# Mutating an antibody Fv against ribosomal protein uL24

Target, large ribosomal subunit protein uL24 from candidate-phyla bacteria: MRSNKIKTKKLKFHIKKNDLVEVITGEEKERRGRVLEIISEKTMAIVEGINLVKKHQRARSQTKPSGIVTVPAPIHVSNLVLICPKCGKKAKVRMERIENKRVRICRKCGESIE

Starting Fv: VH: QVQLVQSGPEVKKPGASVKVSCKASGYTFTKYFISWVRQAPGQGLEWLGWIYPRNGLTNYAQKFQGRVTMTTDTSTSTASMELRSLRSDDTAVYYCARESTLGDDGSSSSFGLGFAPWGQGTLVTVSS VL: DIQMTQSPVSLSASVGDRVTITCRASQSGITKLNWYQQKPGRAPKLLIYYATKLQTGGPSRFSGRGSETEFSLTISSLQPEDFATYYCQQSSFKLATFGQGTKLEIK

The two are predicted to dock like this:
């Protein structure tokens, strides 16, 4: 019996949470930041220090008072390029299966990327 | 070469305001955040906030909300910090500092990865 | 609010000694921890960024380690110019917090 799984519409991103990325288009071209969150359904990422906007935040706790805060807004992943943590270059990756895991390999230096 | 040069020392009375300026050279002024940090005599370092010269966004440390204003003038590549309602415990050396570039290893981040370079510091003395 | 606590507050050591200074965060998840060296009358100088990376041109005898809540700075063989005050610092776009400092003095 074959299950009727609805295929998840996640893009197969080479970019993951905590990656260092660089913006390649727009007003913030060449700025870099760490990926804080991937929004797979919209092919977007939230990147620290990039696309900052002011947002009104309601009180959530005694330690998070209400007010205007500065937060990174989502940016489309097509505007981002991975910076390899091993060689420091803008790099595309290839996927390789090693010991029952899919691993990203930097196409420029050949090192694995966590 | 990248430099931050600050305005000279200030002596103020309690209740007054002070404005410290910081002139940047040797890099694209609008590309990098500027932080302000102070150090009271014999004490540690205390962050006041940052300003992003490209669009004027600021973020102030909660302790200084309502008393500090940071501005930039992109035509002169100058950042300024004004501290109002001065008290004697505001006596300190005030530094401007640029967000660091991670430079030659290609791992530069545009925010949050330390401060370099620093200005030479501006002594503000608040005495009654 | 994140508190950064350094140990020791002060330290006496001799040239050639191996010295380790620690920094503890009150919250986990710290990834961007920096170390600064400051000599009297001078601005702080960035030494280590992202917990482990030596700033370009920095002496190789300095190294950083740690993650999450516990970080350390090690000087493998102390030189006369290393006597200074050292600060750890966590940083994010929301907040930068410095430790209280560690003064390293000649024994």

Residues labelled HC (heavy chain) or LC (light chain) are the binder's, and all others are the target's. Numbering is sequential along each chain. All structures and binding effects here come from computation, not experiment.

The site is mostly strand, combining charged Glu30, Arg31, Arg32, Arg34 and Glu48 with a less polar patch at Leu52, Thr70 and Pro72. Initially, CDR-H3 runs along Arg31 and Arg32, CDR-H2 covers Leu52 and Thr70, and LC reaches Arg34, Glu48 and Pro72. Each variant is compared with the parent sequence, the best design so far.

## HC R54Y and S110D

Q: Would the Fv bind better or worse after these mutations?

A: Far worse, the prediction says. In CDR-H3, HC Ser110 lies against Arg31 and Arg32 and hydrogen-bonds to the Arg32 backbone, while HC Arg54 in CDR-H2 only grazes Glu27. Aspartate may fit serine's niche poorly, but the variant has no reliable pose to check.

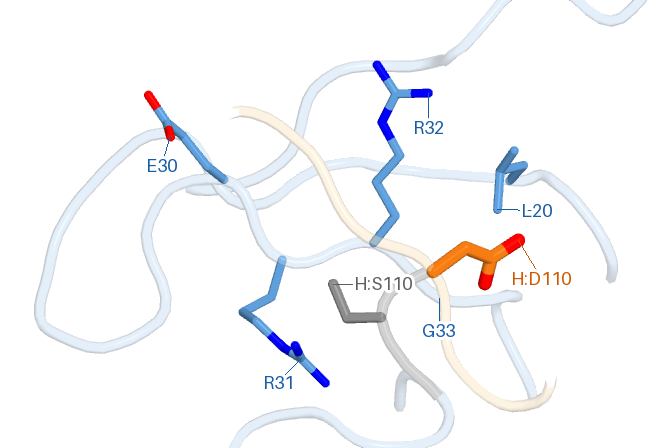
HC S110D near Arg31 and Arg32, with the old side chain gray, the new one orange and target residues blue. Here and below, any dashes link polar atoms that lie close in one sampled model; the text follows the consensus of the predictions, so the two can differ.

## HC W50L, G106T and S110D

Q: Do these mutations reduce the Fv's hold on the target?

A: Yes, the predicted hold weakens. They replace HC Trp50, which covers Leu52 and Thr70, and HC Gly106 and Ser110, which hydrogen-bond to Arg32. Lost nonpolar surface or a crowded CDR-H3 could be responsible, though the new pose is too uncertain to tell.

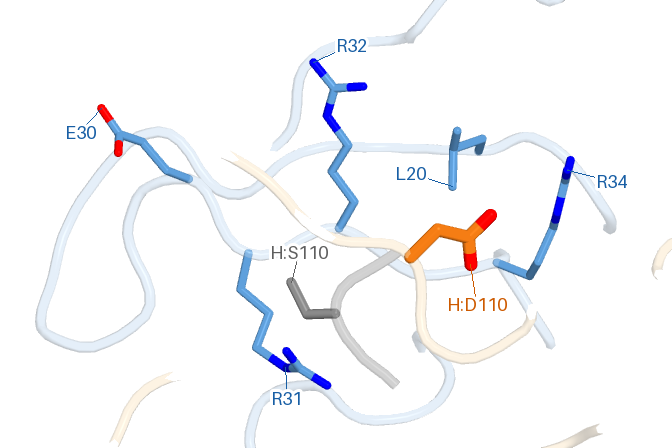
HC S110D beside Glu30, Arg31, Arg32 and Arg34.

## HC Y32H, D104V and S110G with LC A96W

Q: How does this set rate for binding?

A: Neutral, most likely, in the model. HC Gly110 gives up serine's contacts, and LC Tyr50 loses its bond to Arg34. New contacts with Glu28 and Glu48 may compensate. The other mutated positions make little or no contact, before or after.

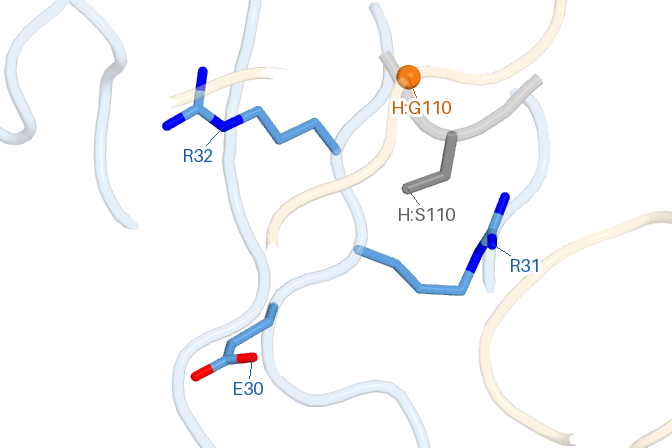
HC S110G with Glu30, Arg31 and Arg32.

## HC Y52N, D105P, G106L and S109R

Q: Would the Fv bind better or worse with these changes?

A: Far worse, as computed. HC Tyr52 and Asp105 are marginal contacts, but HC Gly106 and Ser109 hydrogen-bond to Arg32. Added bulk and positive charge plausibly suit this arginine-rich strand badly, although no dependable pose emerges.

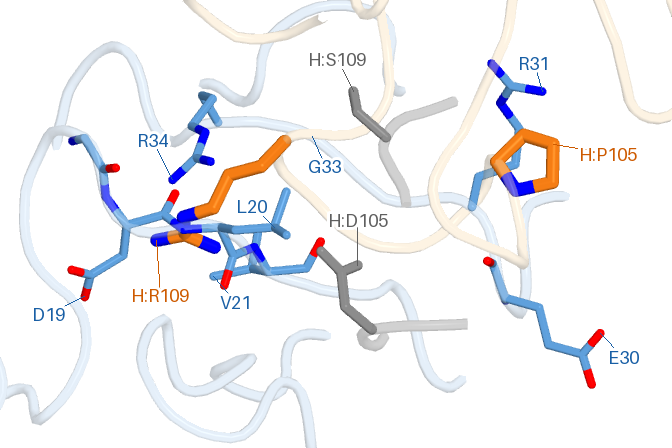
HC S109R and D105P, laid onto the parent's pose near Leu20, Arg31 and Arg34.

## HC S109P with LC T31W and F93W

Q: Does this combination loosen the Fv's grip?

A: No, the predicted grip becomes far firmer, and this variant becomes the parent sequence. In CDR-L3, LC Trp93 keeps phenylalanine's contacts with Glu48 and Pro72 and extends to Thr70 and Val71. In CDR-L1, LC Trp31 reaches Asn18 and Arg34, where threonine made no lasting contact.

HC Pro109 rests on Arg31 and bonds backbone to backbone with Arg32, while HC Arg54 gains salt bridges to Glu27 and Glu28. Broader packing and a stiffer CDR-H3 may both contribute.

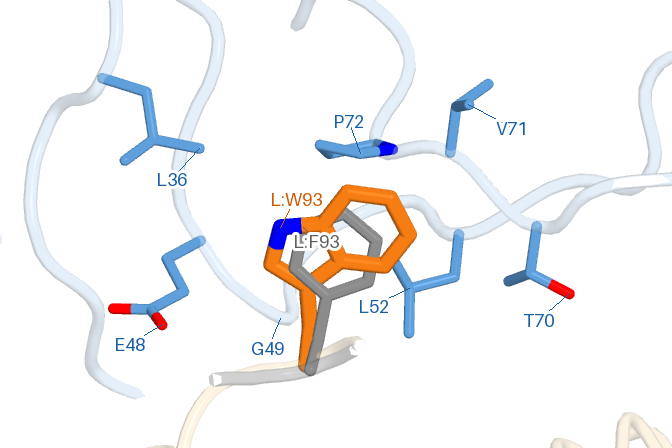
LC F93W among Glu48, Thr70, Val71 and Pro72.

## LC K32Q and K94M

Q: How would you rate this pair for binding?

A: Beneficial, by prediction, and both mutations carry forward. In the parent, LC Lys32 sits near the likewise positive Arg34. Glutamine presumably relieves that repulsion, lying against Arg34 and hydrogen-bonding to Glu48.

LC Met94 replaces a lysine without steady contacts. Its backbone bonds to Glu48, and its flexible, nonpolar side chain settles against Glu48, Gly49 and Leu52. HC Thr58 and Asn59 also gain bonds to Thr70.

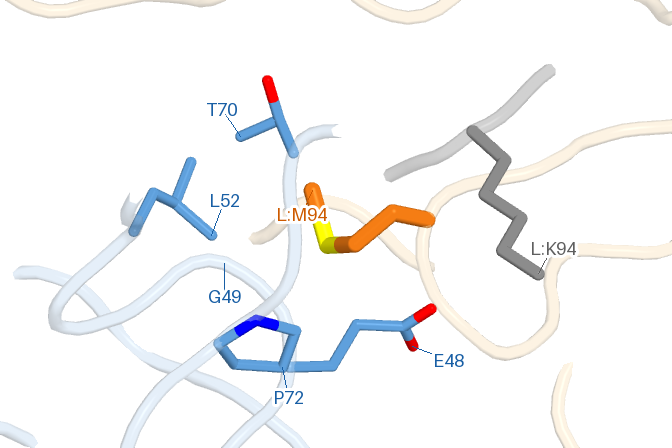
LC K94M beside Glu48, Gly49 and Leu52.

## HC F33I and F111Q with LC W31S

Q: Would the Fv bind better or worse after these substitutions?

A: Worse, apparently, in the model. HC Phe33 in CDR-H1 covers Arg31 and Leu52, and HC Phe111 in CDR-H3 covers Glu48, but their replacements hardly reach the target. LC Ser31 trades packing on Asn18, Arg34 and Leu36 for a backbone bond to Arg34. The combined loss of aromatic surface is a likely cause.

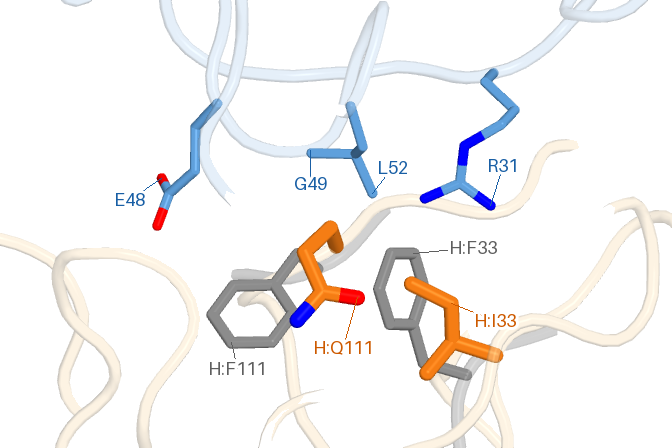
HC F111Q and F33I with Arg31, Glu48, Gly49 and Leu52.

## HC L113F with LC W31K, T52G and L54S

Q: Do these mutations reduce the Fv's hold?

A: No, the computed hold becomes firmer, making this the parent sequence. HC Phe113 reaches Leu20, which leucine did not, and HC Leu102 joins it in a hydrophobic contact that may explain the gain. LC Lys31 loses Leu36 but still lies along Asn18 and Arg34, so a ring seems unnecessary there. LC Gln32 shifts its hydrogen bond from Glu48 to Arg34. The CDR-L2 positions, 52 and 54, stay out of contact.

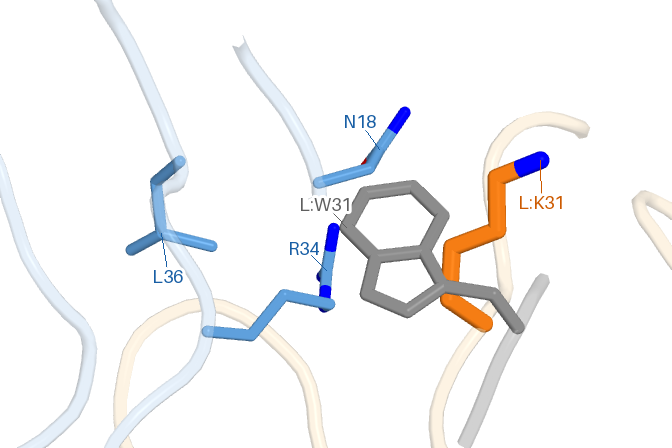
LC W31K near Asn18, Arg34 and Leu36.

## HC S108Q with LC Q27T

Q: How do these changes rate for binding?

A: Probably neutral, as modelled. HC Gln108 loses serine's hydrogen bond to Arg32 but remains against it, suggesting that this bond alone matters little. LC position 27 makes no lasting contact either way.

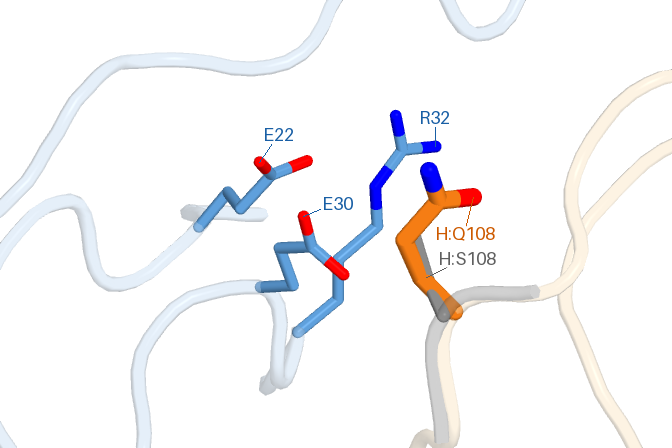
HC S108Q with Glu22, Glu30 and Arg32.

## HC N59Y and P109S

Q: Would the Fv bind better or worse after these two mutations?

A: Worse, by prediction. HC Tyr59 loses asparagine's packing and hydrogen bond at Thr70, and HC Trp50 and Leu57 also leave that residue. HC Ser109 exchanges proline's packing on Arg31 for hydrogen bonds to Glu30 and Arg31. Extra polar contacts seemingly cannot offset the lost fit.

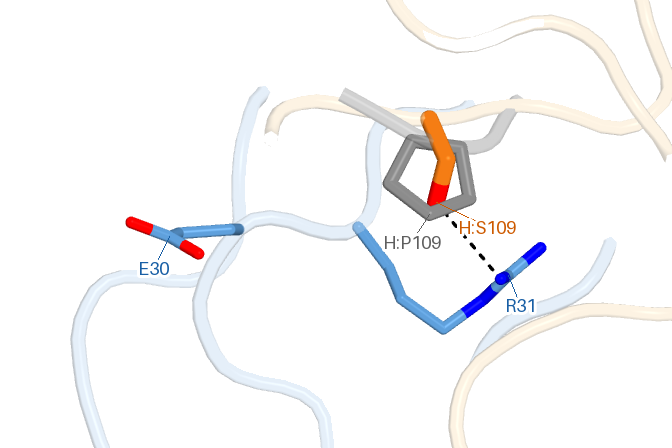
HC P109S beside Glu30 and Arg31.

## HC R54F with LC S92L

Q: Do these substitutions weaken the Fv's grip?

A: No, the predicted grip is about the same. HC Phe54 leans on Glu27 in place of arginine's hydrogen bond to its backbone. LC Leu92, like serine, only brushes Glu48, now skimming Arg34 and Leu36 too. Both positions appear peripheral.

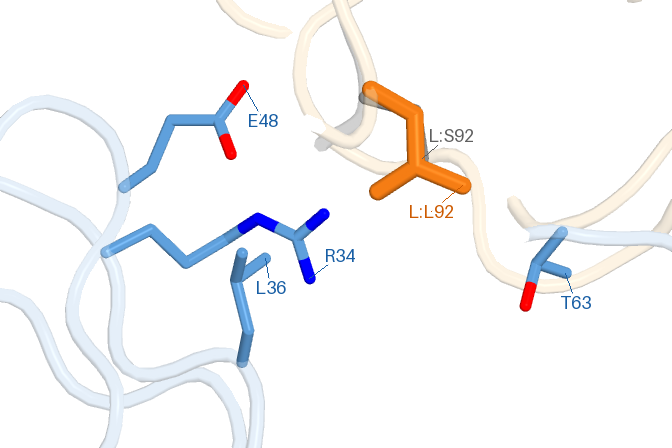
LC S92L near Arg34, Leu36 and Glu48.

## HC S110E with LC Q27S

Q: How would you rate these mutations for binding?

A: Very harmful, most likely, according to the model. HC Glu110 keeps serine's contact with Arg32 and adds Leu20, but forms no salt bridge, and HC Ser108 loses its bond to Arg32. LC position 27 remains out of contact, so an uncompensated charge at HC 110 is the likelier cause.

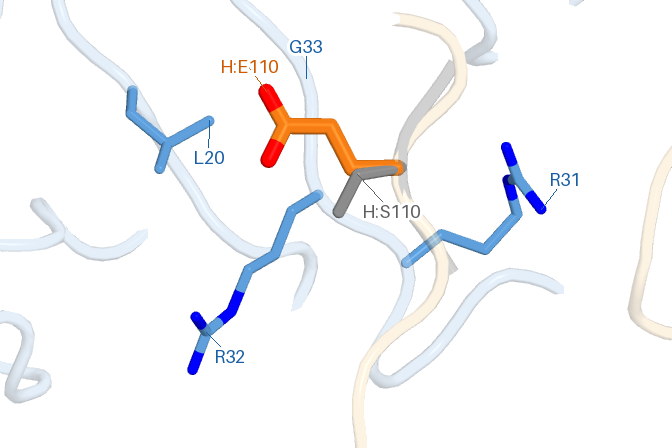
HC S110E among Leu20, Arg31 and Arg32.

## HC W50T, R54H, E99D and S110R

Q: Would the Fv bind better or worse with this set?

A: Far worse, as computed, and its placement becomes uncertain. The parent uses HC Trp50 to cover Leu52 and Thr70, HC Arg54 to bond with Glu27, and HC Glu99 for a salt bridge to Arg31. Threonine offers less surface, aspartate has less reach, and HC Arg110 might repel Arg32. These effects cannot be separated.

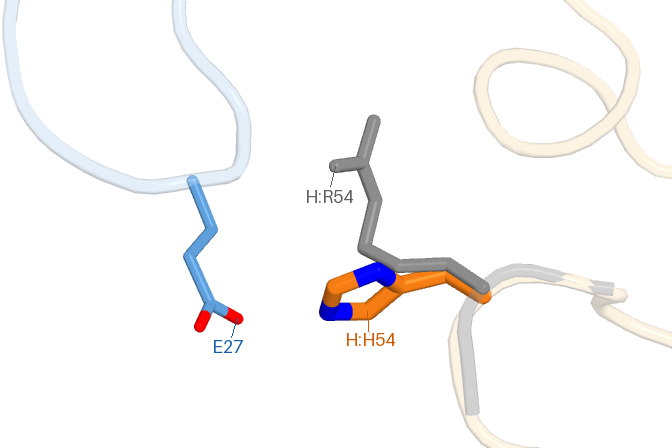
HC R54H near Glu27, laid onto the parent's pose.

## HC Y32N, P109S and F111V

Q: Does this combination reduce the Fv's hold?

A: Yes, the predicted hold is greatly reduced. HC Ser109 again swaps packing for hydrogen bonds, and HC Asn59 loses Thr70. HC Val111 keeps the Glu48 contact and adds Gly49, while HC position 32 still only grazes Arg31. The contacts hardly explain so large a drop, though CDR-H3 may lose its shape.

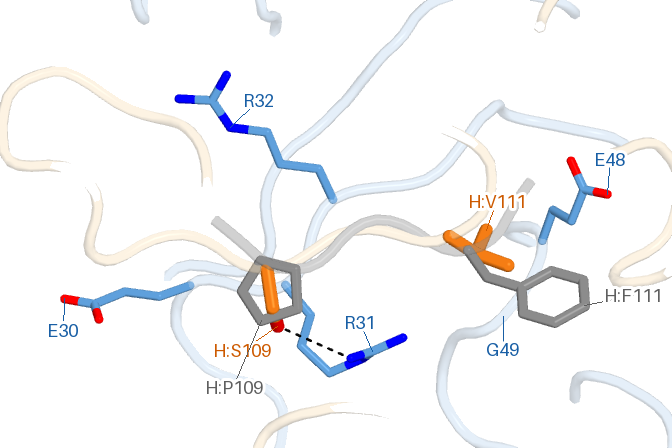
HC F111V and P109S with Glu30, Arg31, Arg32, Glu48 and Gly49.

## HC S110D with LC Y50E

Q: How does this pair rate for binding?

A: Very harmful, by prediction. In CDR-L2, LC Glu50 replaces tyrosine's packing on Arg34 with a salt bridge, but LC Gln32 loses its bond there. HC Asp110 stays against Arg32 without pairing charges, and HC Ser108 loses its bond to Arg32. Stripping water from these carboxylates may cost more than the bridge repays.

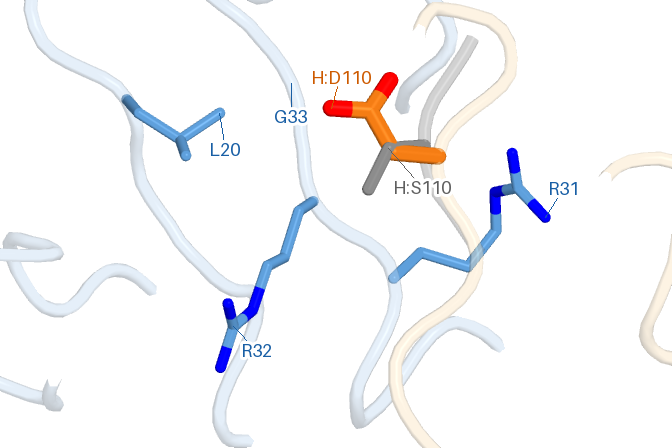
HC S110D beside Leu20, Arg31 and Arg32.

## The best design

Best overall Fv: VH: QVQLVQSGPEVKKPGASVKVSCKASGYTFTKYFISWVRQAPGQGLEWLGWIYPRNGLTNYAQKFQGRVTMTTDTSTSTASMELRSLRSDDTAVYYCARESTLGDDGSSPSFGFGFAPWGQGTLVTVSS VL: DIQMTQSPVSLSASVGDRVTITCRASQSGIKQLNWYQQKPGRAPKLLIYYAGKSQTGGPSRFSGRGSETEFSLTISSLQPEDFATYYCQQSSWMLATFGQGTKLEIK

It carries HC S109P and L113F with LC T31K, K32Q, T52G, L54S, F93W and K94M. It is predicted to bind far better than the starting Fv, through a confidently modelled interface.

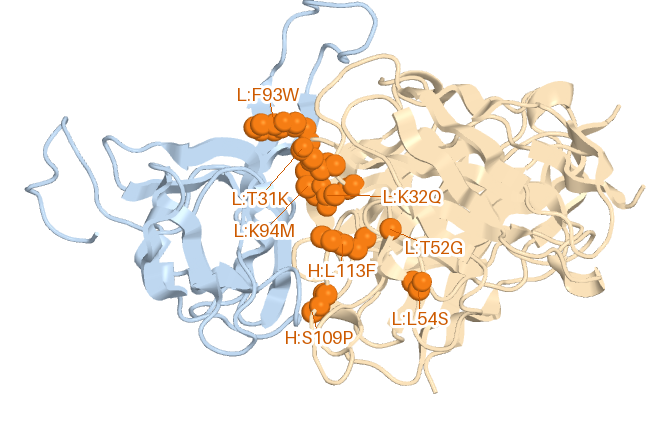
The final complex, with the target pale blue, the binder pale orange and side chains that differ from the start as orange spheres.

## What this target wants

The predictions favor close packing with selective polar contacts, although every mutation was tested alongside others. Along Glu30, Arg31 and Arg32, they favor HC Pro109, a small uncharged HC 110, and keeping the salt bridges from HC Lys31 and Glu99.

Leu20 suits hydrophobic HC Leu102 and Phe113. The surface from Glu48 and Leu52 to Thr70 and Pro72 suits aromatic HC Phe33, Trp50 and Phe111, plus LC Trp93 and Met94, with HC Asn59 bonding to Thr70. Around Arg34, the favored residues are neutral LC Gln32, aromatic LC Tyr50 and a long side chain at LC 31.

Above all, the predictions argue against charge at HC 110, since every variant carrying it fares worse. They also discourage shrinking the HC aromatics, removing HC Pro109, or assuming that an added salt bridge will help.